How can a small helical protein hold on to a surface that mixes greasy side chains, charged groups and exposed backbone? Burying hydrocarbon is generally favorable, but polar groups stripped of water need new partners. Here the surface belongs to an AtuA-like ferredoxin-fold domain-containing protein from Pseudomonadota, and the binder has 68 residues.

Target sequence: MSNPLTVAIPLHAIAHARSGDKGNHSNICLFAYRPEHYAILQAQVTEQSVAQLFSGRRPSAVRRYLLPLLGGMNFLIENVLDGGVNESLNLDMHGKALSSYLLSMLVQLPPALLPAAGHDGHHPHTG

Starting binder: QEFFFGEDLDDSDFRYLFDLFYEAVENLDEESALRVARSLAYIFREGREPSDPEEREDFEIVVAIFNQ

This is the structural model for those sequences.
């Protein structure tokens, strides 16, 4: 049953990400622009959803490490650069493409949490 | 010397700080990552930023962390 009170938006609207690589693995760190968006990231950008997103590269594992003090998380995507010679060459040339690809994932937000296109950016932080 | 950067930051100075930040993130060392991010945020508030687009992208992540 869908929730009509949410809107699908690309992840880049609420978060910033950067990829790096160590050998055949990729790290993608992901940081919410706003603290109220971190719970959205934690709930929706998961090991499962990231593994599904990258399944064409056939990673051997996706591991998520939460970094709550930074409002973020780090993903280790194992053997994503070994997903076949042609696919690996593409990934080696496009390390930034991995973070951009992650950031294209759609996430569901209630409209009240939509980022700042004309919205006041202040929020009370409740611990 | 405890100074890392004088008055003239160049792209190699920013690259060094980002390397420290991402190393801390990869090691799950949030406190060290925050300390580097705070230093970078201060530099950004002084109106100083890297000229290379790749380092500017990294700078945006640090600024996002501090706008929380």
């Amino acid at each position: 049953m869908s929730n009509p009170l949410t809107v699908a938006i690309p992840l880049h609207a609420i978060a910033h990400a950067r990829s790096g690589d160590k050998g055949n693995h990729s790290n993608i760190c992901l940081f919410a622009y706003r603290p109220e968006h971190y719970a959205i990231l934690q709930a929706q950008v998961t090991e499962q959803s990231v593994a599904q997103l990258f399944s064409g590269r056939r990673p051997s594992a996706v591991r998520r490490y939460l970094l709550p003090l930074l409002g973020g998380m780090n993903f280790l995507i194992e053997n994503v650069l070994d997903g076949g010679v042609n696919e690996s060459l593409n990934l080696d040339m496009h390390g930034k493409a991995l973070s951009s690809y992650l950031l294209s994932m759609l996430v569901q937000l209630p409209p009240a949490l939509l980022p700042a296109a004309g919205h006041d950016g202040h929020h009370p932080h409740t611990g | 010397q405890e100074f890392f950067f004088g008055e003239d930051l160049d792209d190699s100075d920013f690259r060094y700080l980002f390397d420290l930040f991402y190393e801390a993130v990869e090691n799950l060392d949030e406190e060290s990552a925050l300390r580097v991010a705070r230093s970078l945020a201060y530099i950004f508030r002084e109106g100083r930023e890297p000229s290379d687009p790749e380092e500017r992208e990294d700078f945006e992540i640090v600024v996002a962390i501090f706008n929380q």

None of these binders has been made or assayed, so all structures and binding effects are predictions. Each candidate carries mutations in the binder and is compared with the reference, the best design so far.

## Candidate 1

Q: What do Glu46 to Gln (helix 2) and Ala64 to Arg (helix 3) do?

A: They are predicted to improve binding, and this candidate becomes the reference. Position 46 has no lasting target contact either way. Ala64 rests against target Tyr33, while the longer Arg also reaches target Gly121, which may explain the gain. The binder shifts too: its Gln68 gains a hydrogen bond to the target's Tyr33 backbone, and its Asp58 loses a salt bridge to target Arg18.

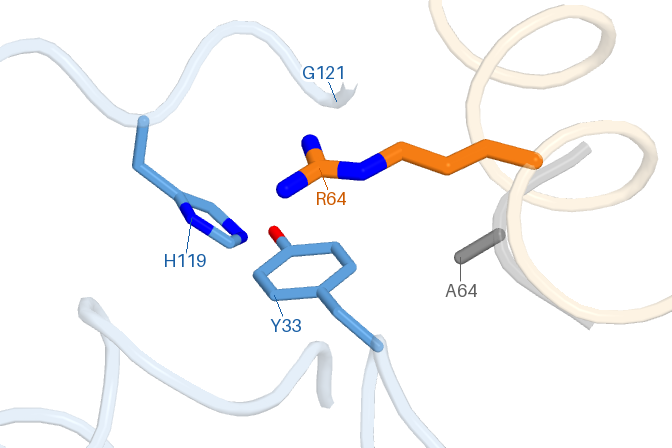
Ala64 to Arg near target Tyr33, His119 and Gly121, with the old side chain gray, the new one orange and target residues blue. Here and below, any dashes link polar atoms that lie close in one sampled model; the text goes by what most predictions agree on, which may be fewer bonds.

## Candidate 2

Q: How do Leu34 to Tyr (helix 2) and Phe66 to Leu (helix 3) fare?

A: The predicted effect is strongly negative. Tyr34 still meets target Leu70, but Leu66 lacks Phe's contacts with target Phe31 and Leu70. The binder moves, and salt bridges gained with target Lys96 and Arg18 do not compensate. Crowding by the larger Tyr may contribute.

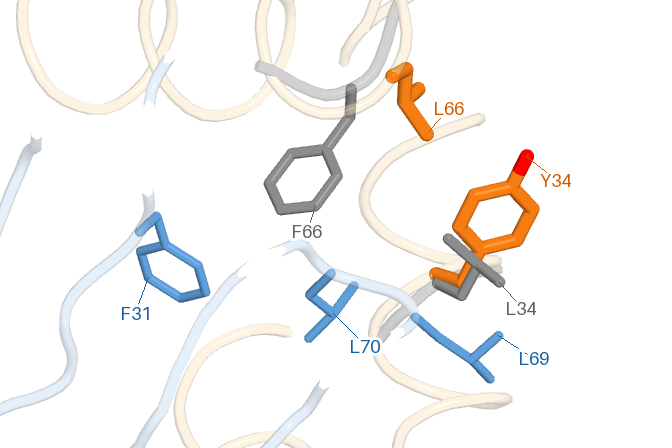
Leu34 to Tyr and Phe66 to Leu beside target Phe31, Leu69 and Leu70.

## Candidate 3

Q: What follows from Glu30 to Ser and Leu34 to Val, both in helix 2?

A: By the model, this candidate is far less likely to bind. Glu30 lies against target Leu67 and Leu69 and hydrogen-bonds to the Leu69 backbone. Ser loses that bond and only grazes the leucines, while Val34 hardly reaches target Leu70. Both seem too short for this hydrophobic patch.

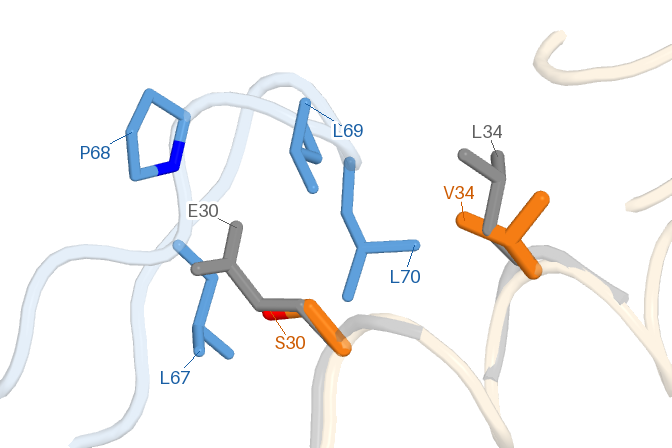
Glu30 to Ser and Leu34 to Val facing target Leu67, Pro68, Leu69 and Leu70.

## Candidate 4

Q: What about Glu26 to Val (helix 1) with Asp58 to Glu (helix 3)?

A: The predicted effect is positive, and both mutations join the reference. Asp58 has no stable partner, whereas Glu, one methylene longer, forms a salt bridge with target Arg18 and a hydrogen bond with target His16. Val26 trades Glu's packing against target Asn27 for glancing contacts, and binder Glu30 now also meets target Leu70. The added reach at 58 is a plausible cause, though it is not tested alone.

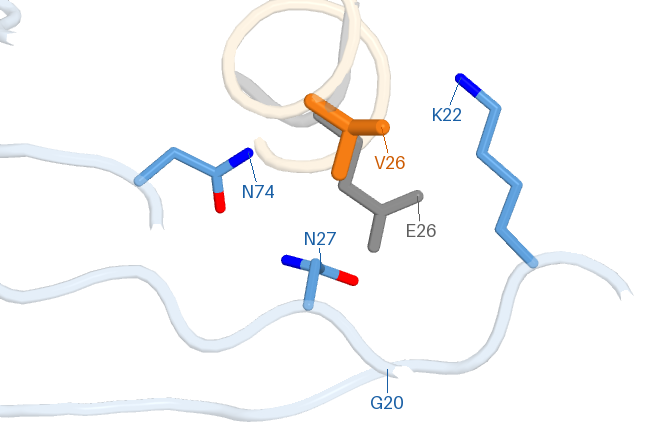
Glu26 to Val near target Lys22, Asn27 and Asn74.

## Candidate 5

Q: Do Asn27 to Ala (helix 1) and Phe66 to Tyr (helix 3) matter?

A: Predicted binding is about the same, so the reference stays. Binder position 27 makes no regular contact in either form. Tyr66 gives up Phe's contacts with target Phe31 and Leu70, while binder Ile65 switches from target Tyr33 to Leu70. The contacts at 66 therefore seem dispensable here, and their loss may not explain candidate 2.

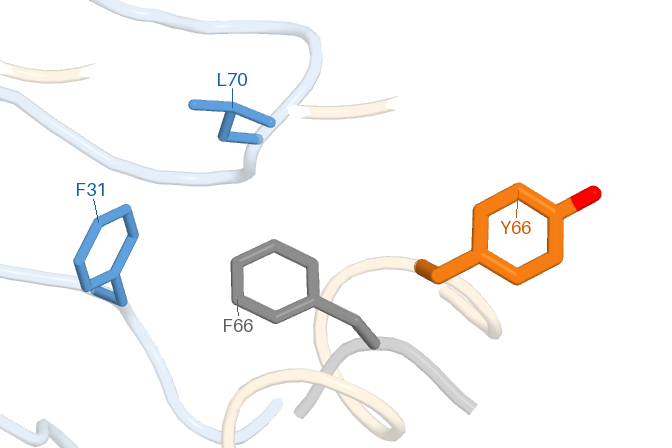
Phe66 to Tyr beside target Phe31 and Leu70.

## Candidate 6

Q: What happens with Glu30 to Leu and Phe66 to Gln?

A: They are predicted to impair binding greatly. Leu30 touches target Leu69 and Leu70 but loses Leu67 and the backbone hydrogen bond, which a hydrocarbon side chain cannot make. Polar Gln66 leaves target Phe31 and Leu70, and the binder shifts. Either mutation could contribute.

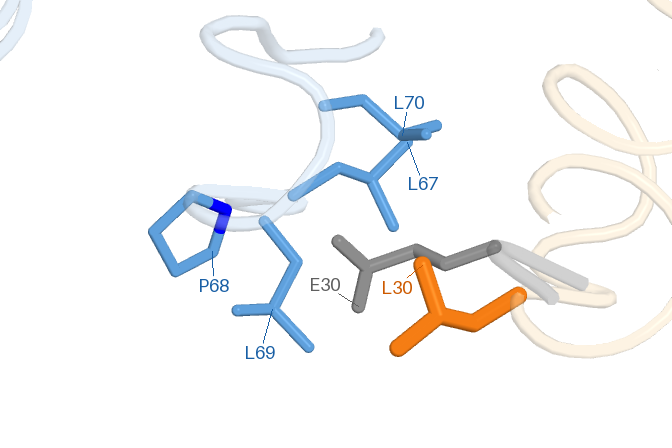
Glu30 to Leu against target Leu67, Pro68, Leu69 and Leu70.

## Candidate 7

Q: How does the binder respond to Phe21 to Trp (helix 1) and Glu30 to Trp?

A: It is much less likely to bind, by the model, which cannot place it reliably. In the reference, Phe21 sits against target Phe31 and Glu30 against the target's leucines. Bulky indole rings may not fit, but there are no trustworthy new contacts to inspect.

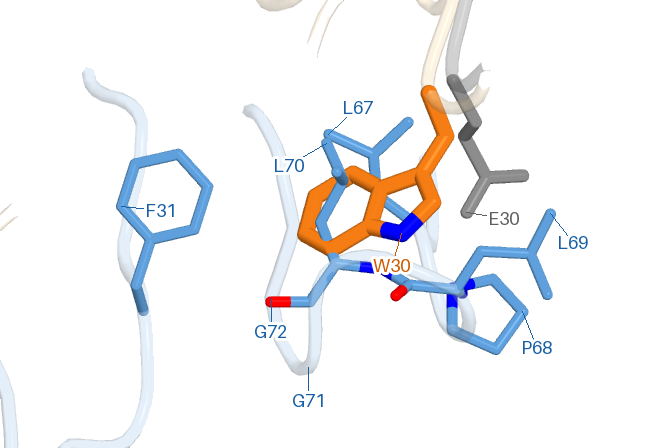
Glu30 to Trp, laid onto the reference pose, near target Phe31, Leu67, Leu69 and Leu70.

## Candidate 8

Q: What comes of Gly6 to Pro (a loop) and Glu60 to Arg (helix 3)?

A: The predicted effect is neutral, and neither is kept. Neither position engages the target consistently before or after, which may be why a stiffer loop and a reversed charge are tolerated.

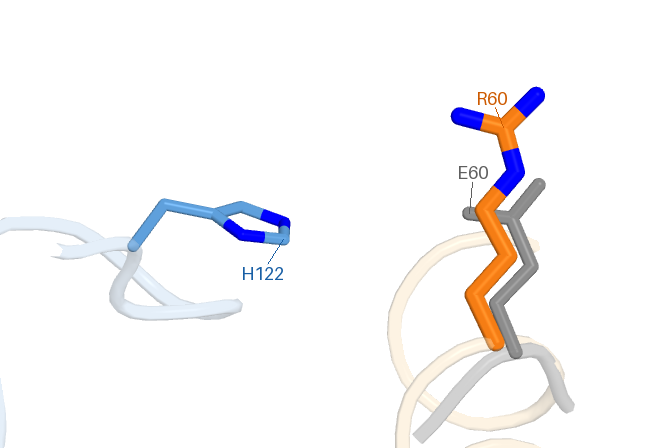
Glu60 to Arg near target His122.

## Candidate 9

Q: What is the effect of Leu28 to Trp (the loop after helix 1) and Glu30 to Asp?

A: Binding is predicted to be severely impaired, and no dependable arrangement emerges. In the reference, Leu28 nestles against target Tyr65 and Leu67, where Trp may be too large. Asp30 keeps Glu's charge but may fall short of the target's Leu69 backbone.

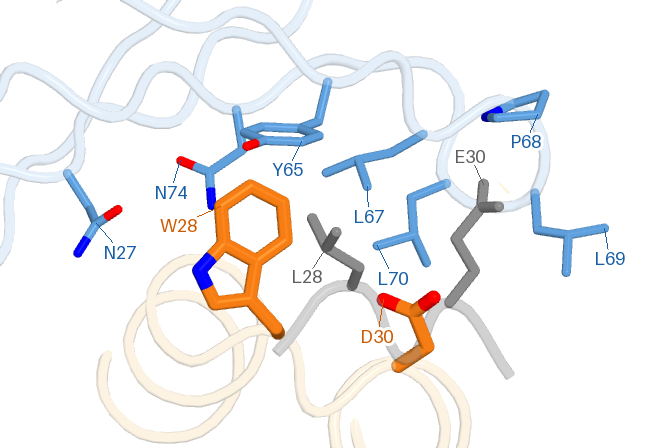
Leu28 to Trp and Glu30 to Asp near target Tyr65, Leu67, Leu69 and Leu70.

## Candidate 10

Q: What do Asp8 to Asn (a loop) and Gln46 to Arg (helix 2) change?

A: The model finds binding about as likely as before, and the reference stands. Both mutations make the binder more positive, but at positions with no sustained target contact in either design.

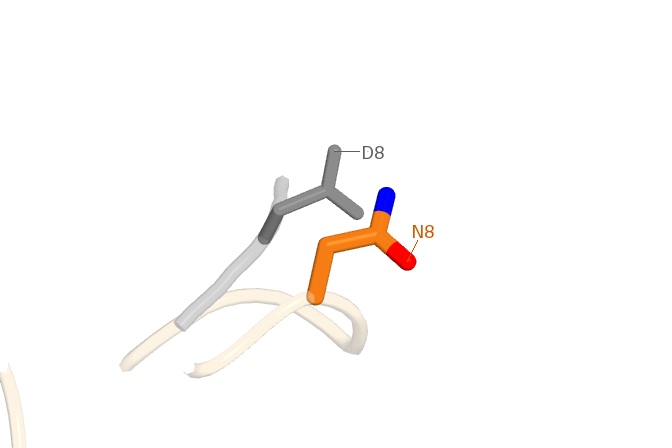
Asp8 to Asn, with no target residue close enough to be drawn.

## Candidate 11

Q: How do Glu30 to Asn and Glu58 to Arg turn out?

A: The predicted effect is heavily negative, and the binder's placement is uncertain. Asn is shorter than the Glu that reaches the target's Leu69 backbone. Arg58 puts a positive charge where Glu pairs with target Arg18 and His16, so repulsion is plausible.

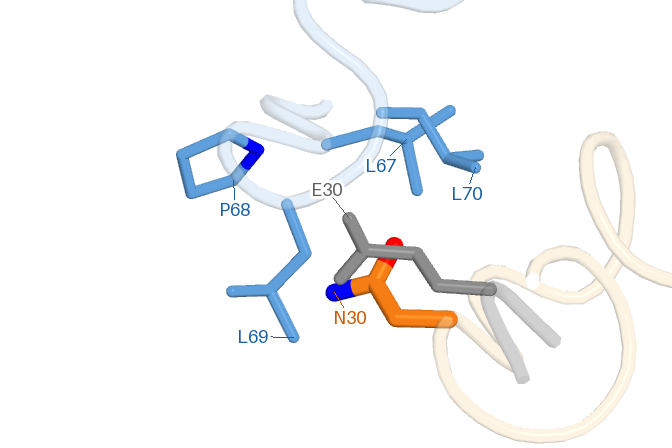
Glu30 to Asn beside target Leu67, Pro68, Leu69 and Leu70.

## Candidate 12

Q: What results from Phe21 to Tyr and Glu30 to Gln?

A: This pair is predicted to impair binding, though less than the other pairs so far that alter position 30. Gln matches Glu in length and keeps both the leucine contacts and the backbone hydrogen bond. Tyr21, with its added hydroxyl, only brushes target Phe31, and binder Phe66 loses that ring too. Poorer aromatic packing may be responsible, although the lost charge at 30 cannot be excluded.

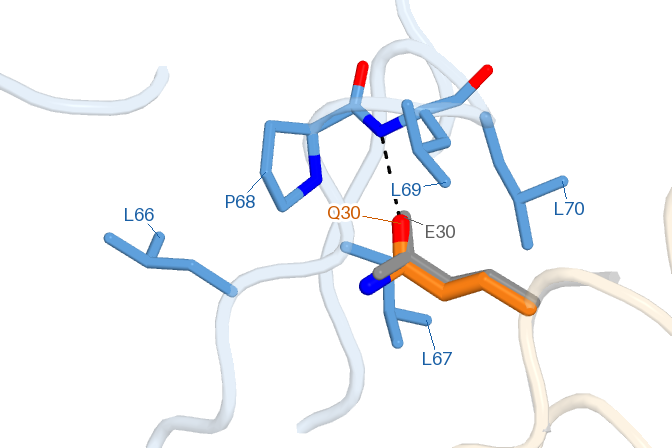
Glu30 to Gln alongside target Leu67, Leu69 and Leu70.

## Candidate 13

Q: What about Tyr22 to Lys (helix 1) and Ile61 to Glu (helix 3)?

A: The model rates binding far less likely and gives no reliable complex. In the reference, Tyr22 lies against target Arg18 and Cys29, and Ile61 against target His16. Charges probably serve these packing sites poorly, and Lys may also repel Arg18.

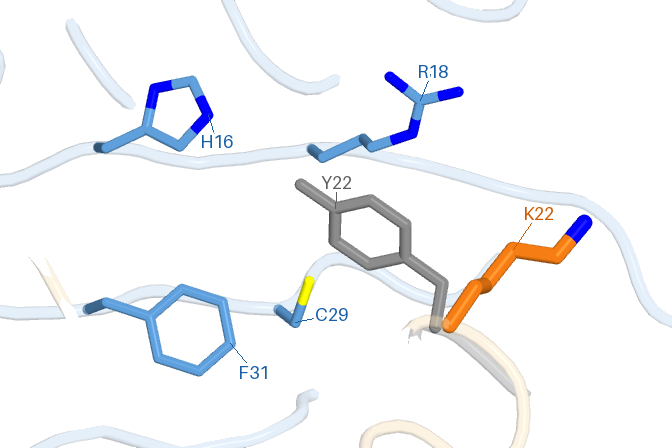
Tyr22 to Lys, laid onto the reference pose, near target His16, Arg18, Cys29 and Phe31.

## Candidate 14

Q: How do Glu30 to Ile and Glu60 to Val compare with the reference?

A: Their predicted effect is sharply negative. Ile30 preserves contact with target Leu67, Leu69 and Leu70 but lacks the backbone hydrogen bond, suggesting that packing alone is insufficient. Position 60 stays off the target, although β-branched Val could weaken its helix.

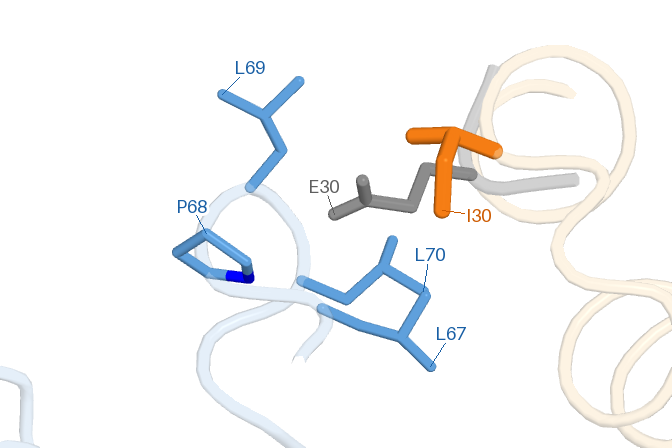
Glu30 to Ile facing target Leu67, Leu69 and Leu70.

## Candidate 15

Q: What happens when Glu30 to Leu accompanies Ala33 to Ser, also in helix 2?

A: Binding becomes much less likely, by the model, with no credible docking position. Leu again removes the polar tip at 30. Ser puts a hydroxyl where binder Ala33 touches target Leu70, probably a poor match for that greasy neighbor.

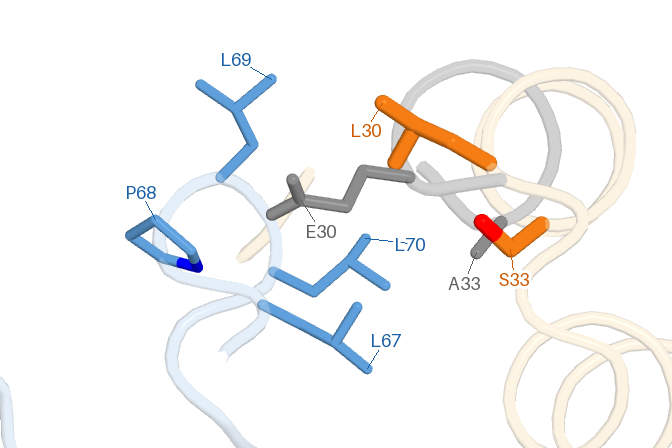
Glu30 to Leu and Ala33 to Ser near target Leu67, Leu69 and Leu70.

## Candidate 16

Q: What do Glu60 to Thr and Ile65 to Val, both in helix 3, bring?

A: They are predicted to impair binding markedly. Yet Val65 touches target Tyr33 as Ile does, position 60 remains without a partner, and binder Glu30 even gains a hydrogen bond to the target's Leu70 backbone. The contacts do not explain this result.

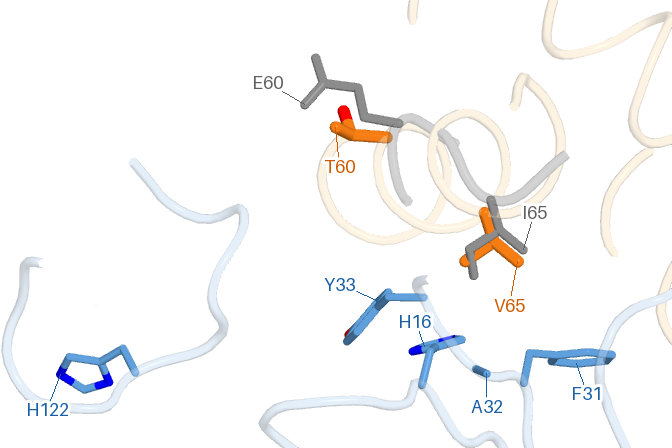
Ile65 to Val and Glu60 to Thr near target His16, Phe31, Tyr33 and His122.

## What the target wants

The best design is candidate 4, which carries Glu26 to Val, Glu46 to Gln, Asp58 to Glu and Ala64 to Arg. It has a confidently modelled interface and is predicted to bind far better than the start.

Final binder: QEFFFGEDLDDSDFRYLFDLFYEAVVNLDEESALRVARSLAYIFRQGREPSDPEEREEFEIVVRIFNQ

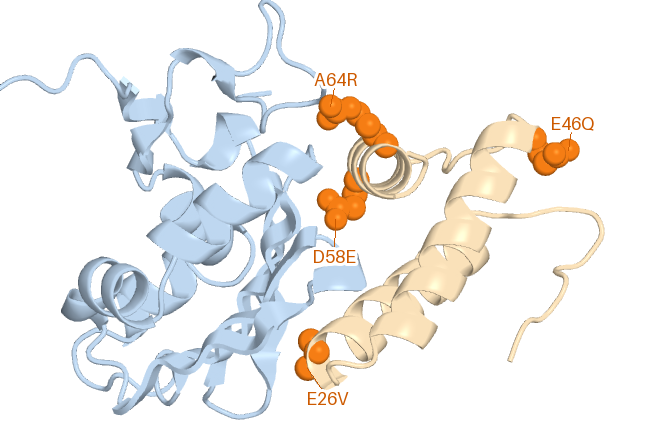
The whole final complex, with the target pale blue, the binder pale orange and side chains that differ from the start as orange spheres.

Because mutations come in pairs, individual preferences are inferences. The predictions favor Glu at binder position 30, long enough to lie along the target's leucines while hydrogen-bonding to the Leu69 backbone. Around it they favor hydrophobic Leu28, Ala33 and Leu34, covering target Tyr65, Leu67 and Leu70. In helix 1, Phe21, Tyr22 and Val25 together cover target Phe31, Cys29 and Arg18.

In helix 3, the predictions favor acidic Glu58 toward target Arg18 and His16, Ile61 against His16, and Arg64 and Ile65 against target Tyr33. Position 66 accepts Phe or Tyr, and the noncontacting binder positions 6, 8, 27 and 46 appear tolerant.

The predictions argue against shorter, bulkier or purely hydrocarbon side chains at 30, a positive charge at 58, and charges at 22 and 61. They also counsel against resizing the packing residues at 21, 28, 34 and 65, or making 33 polar.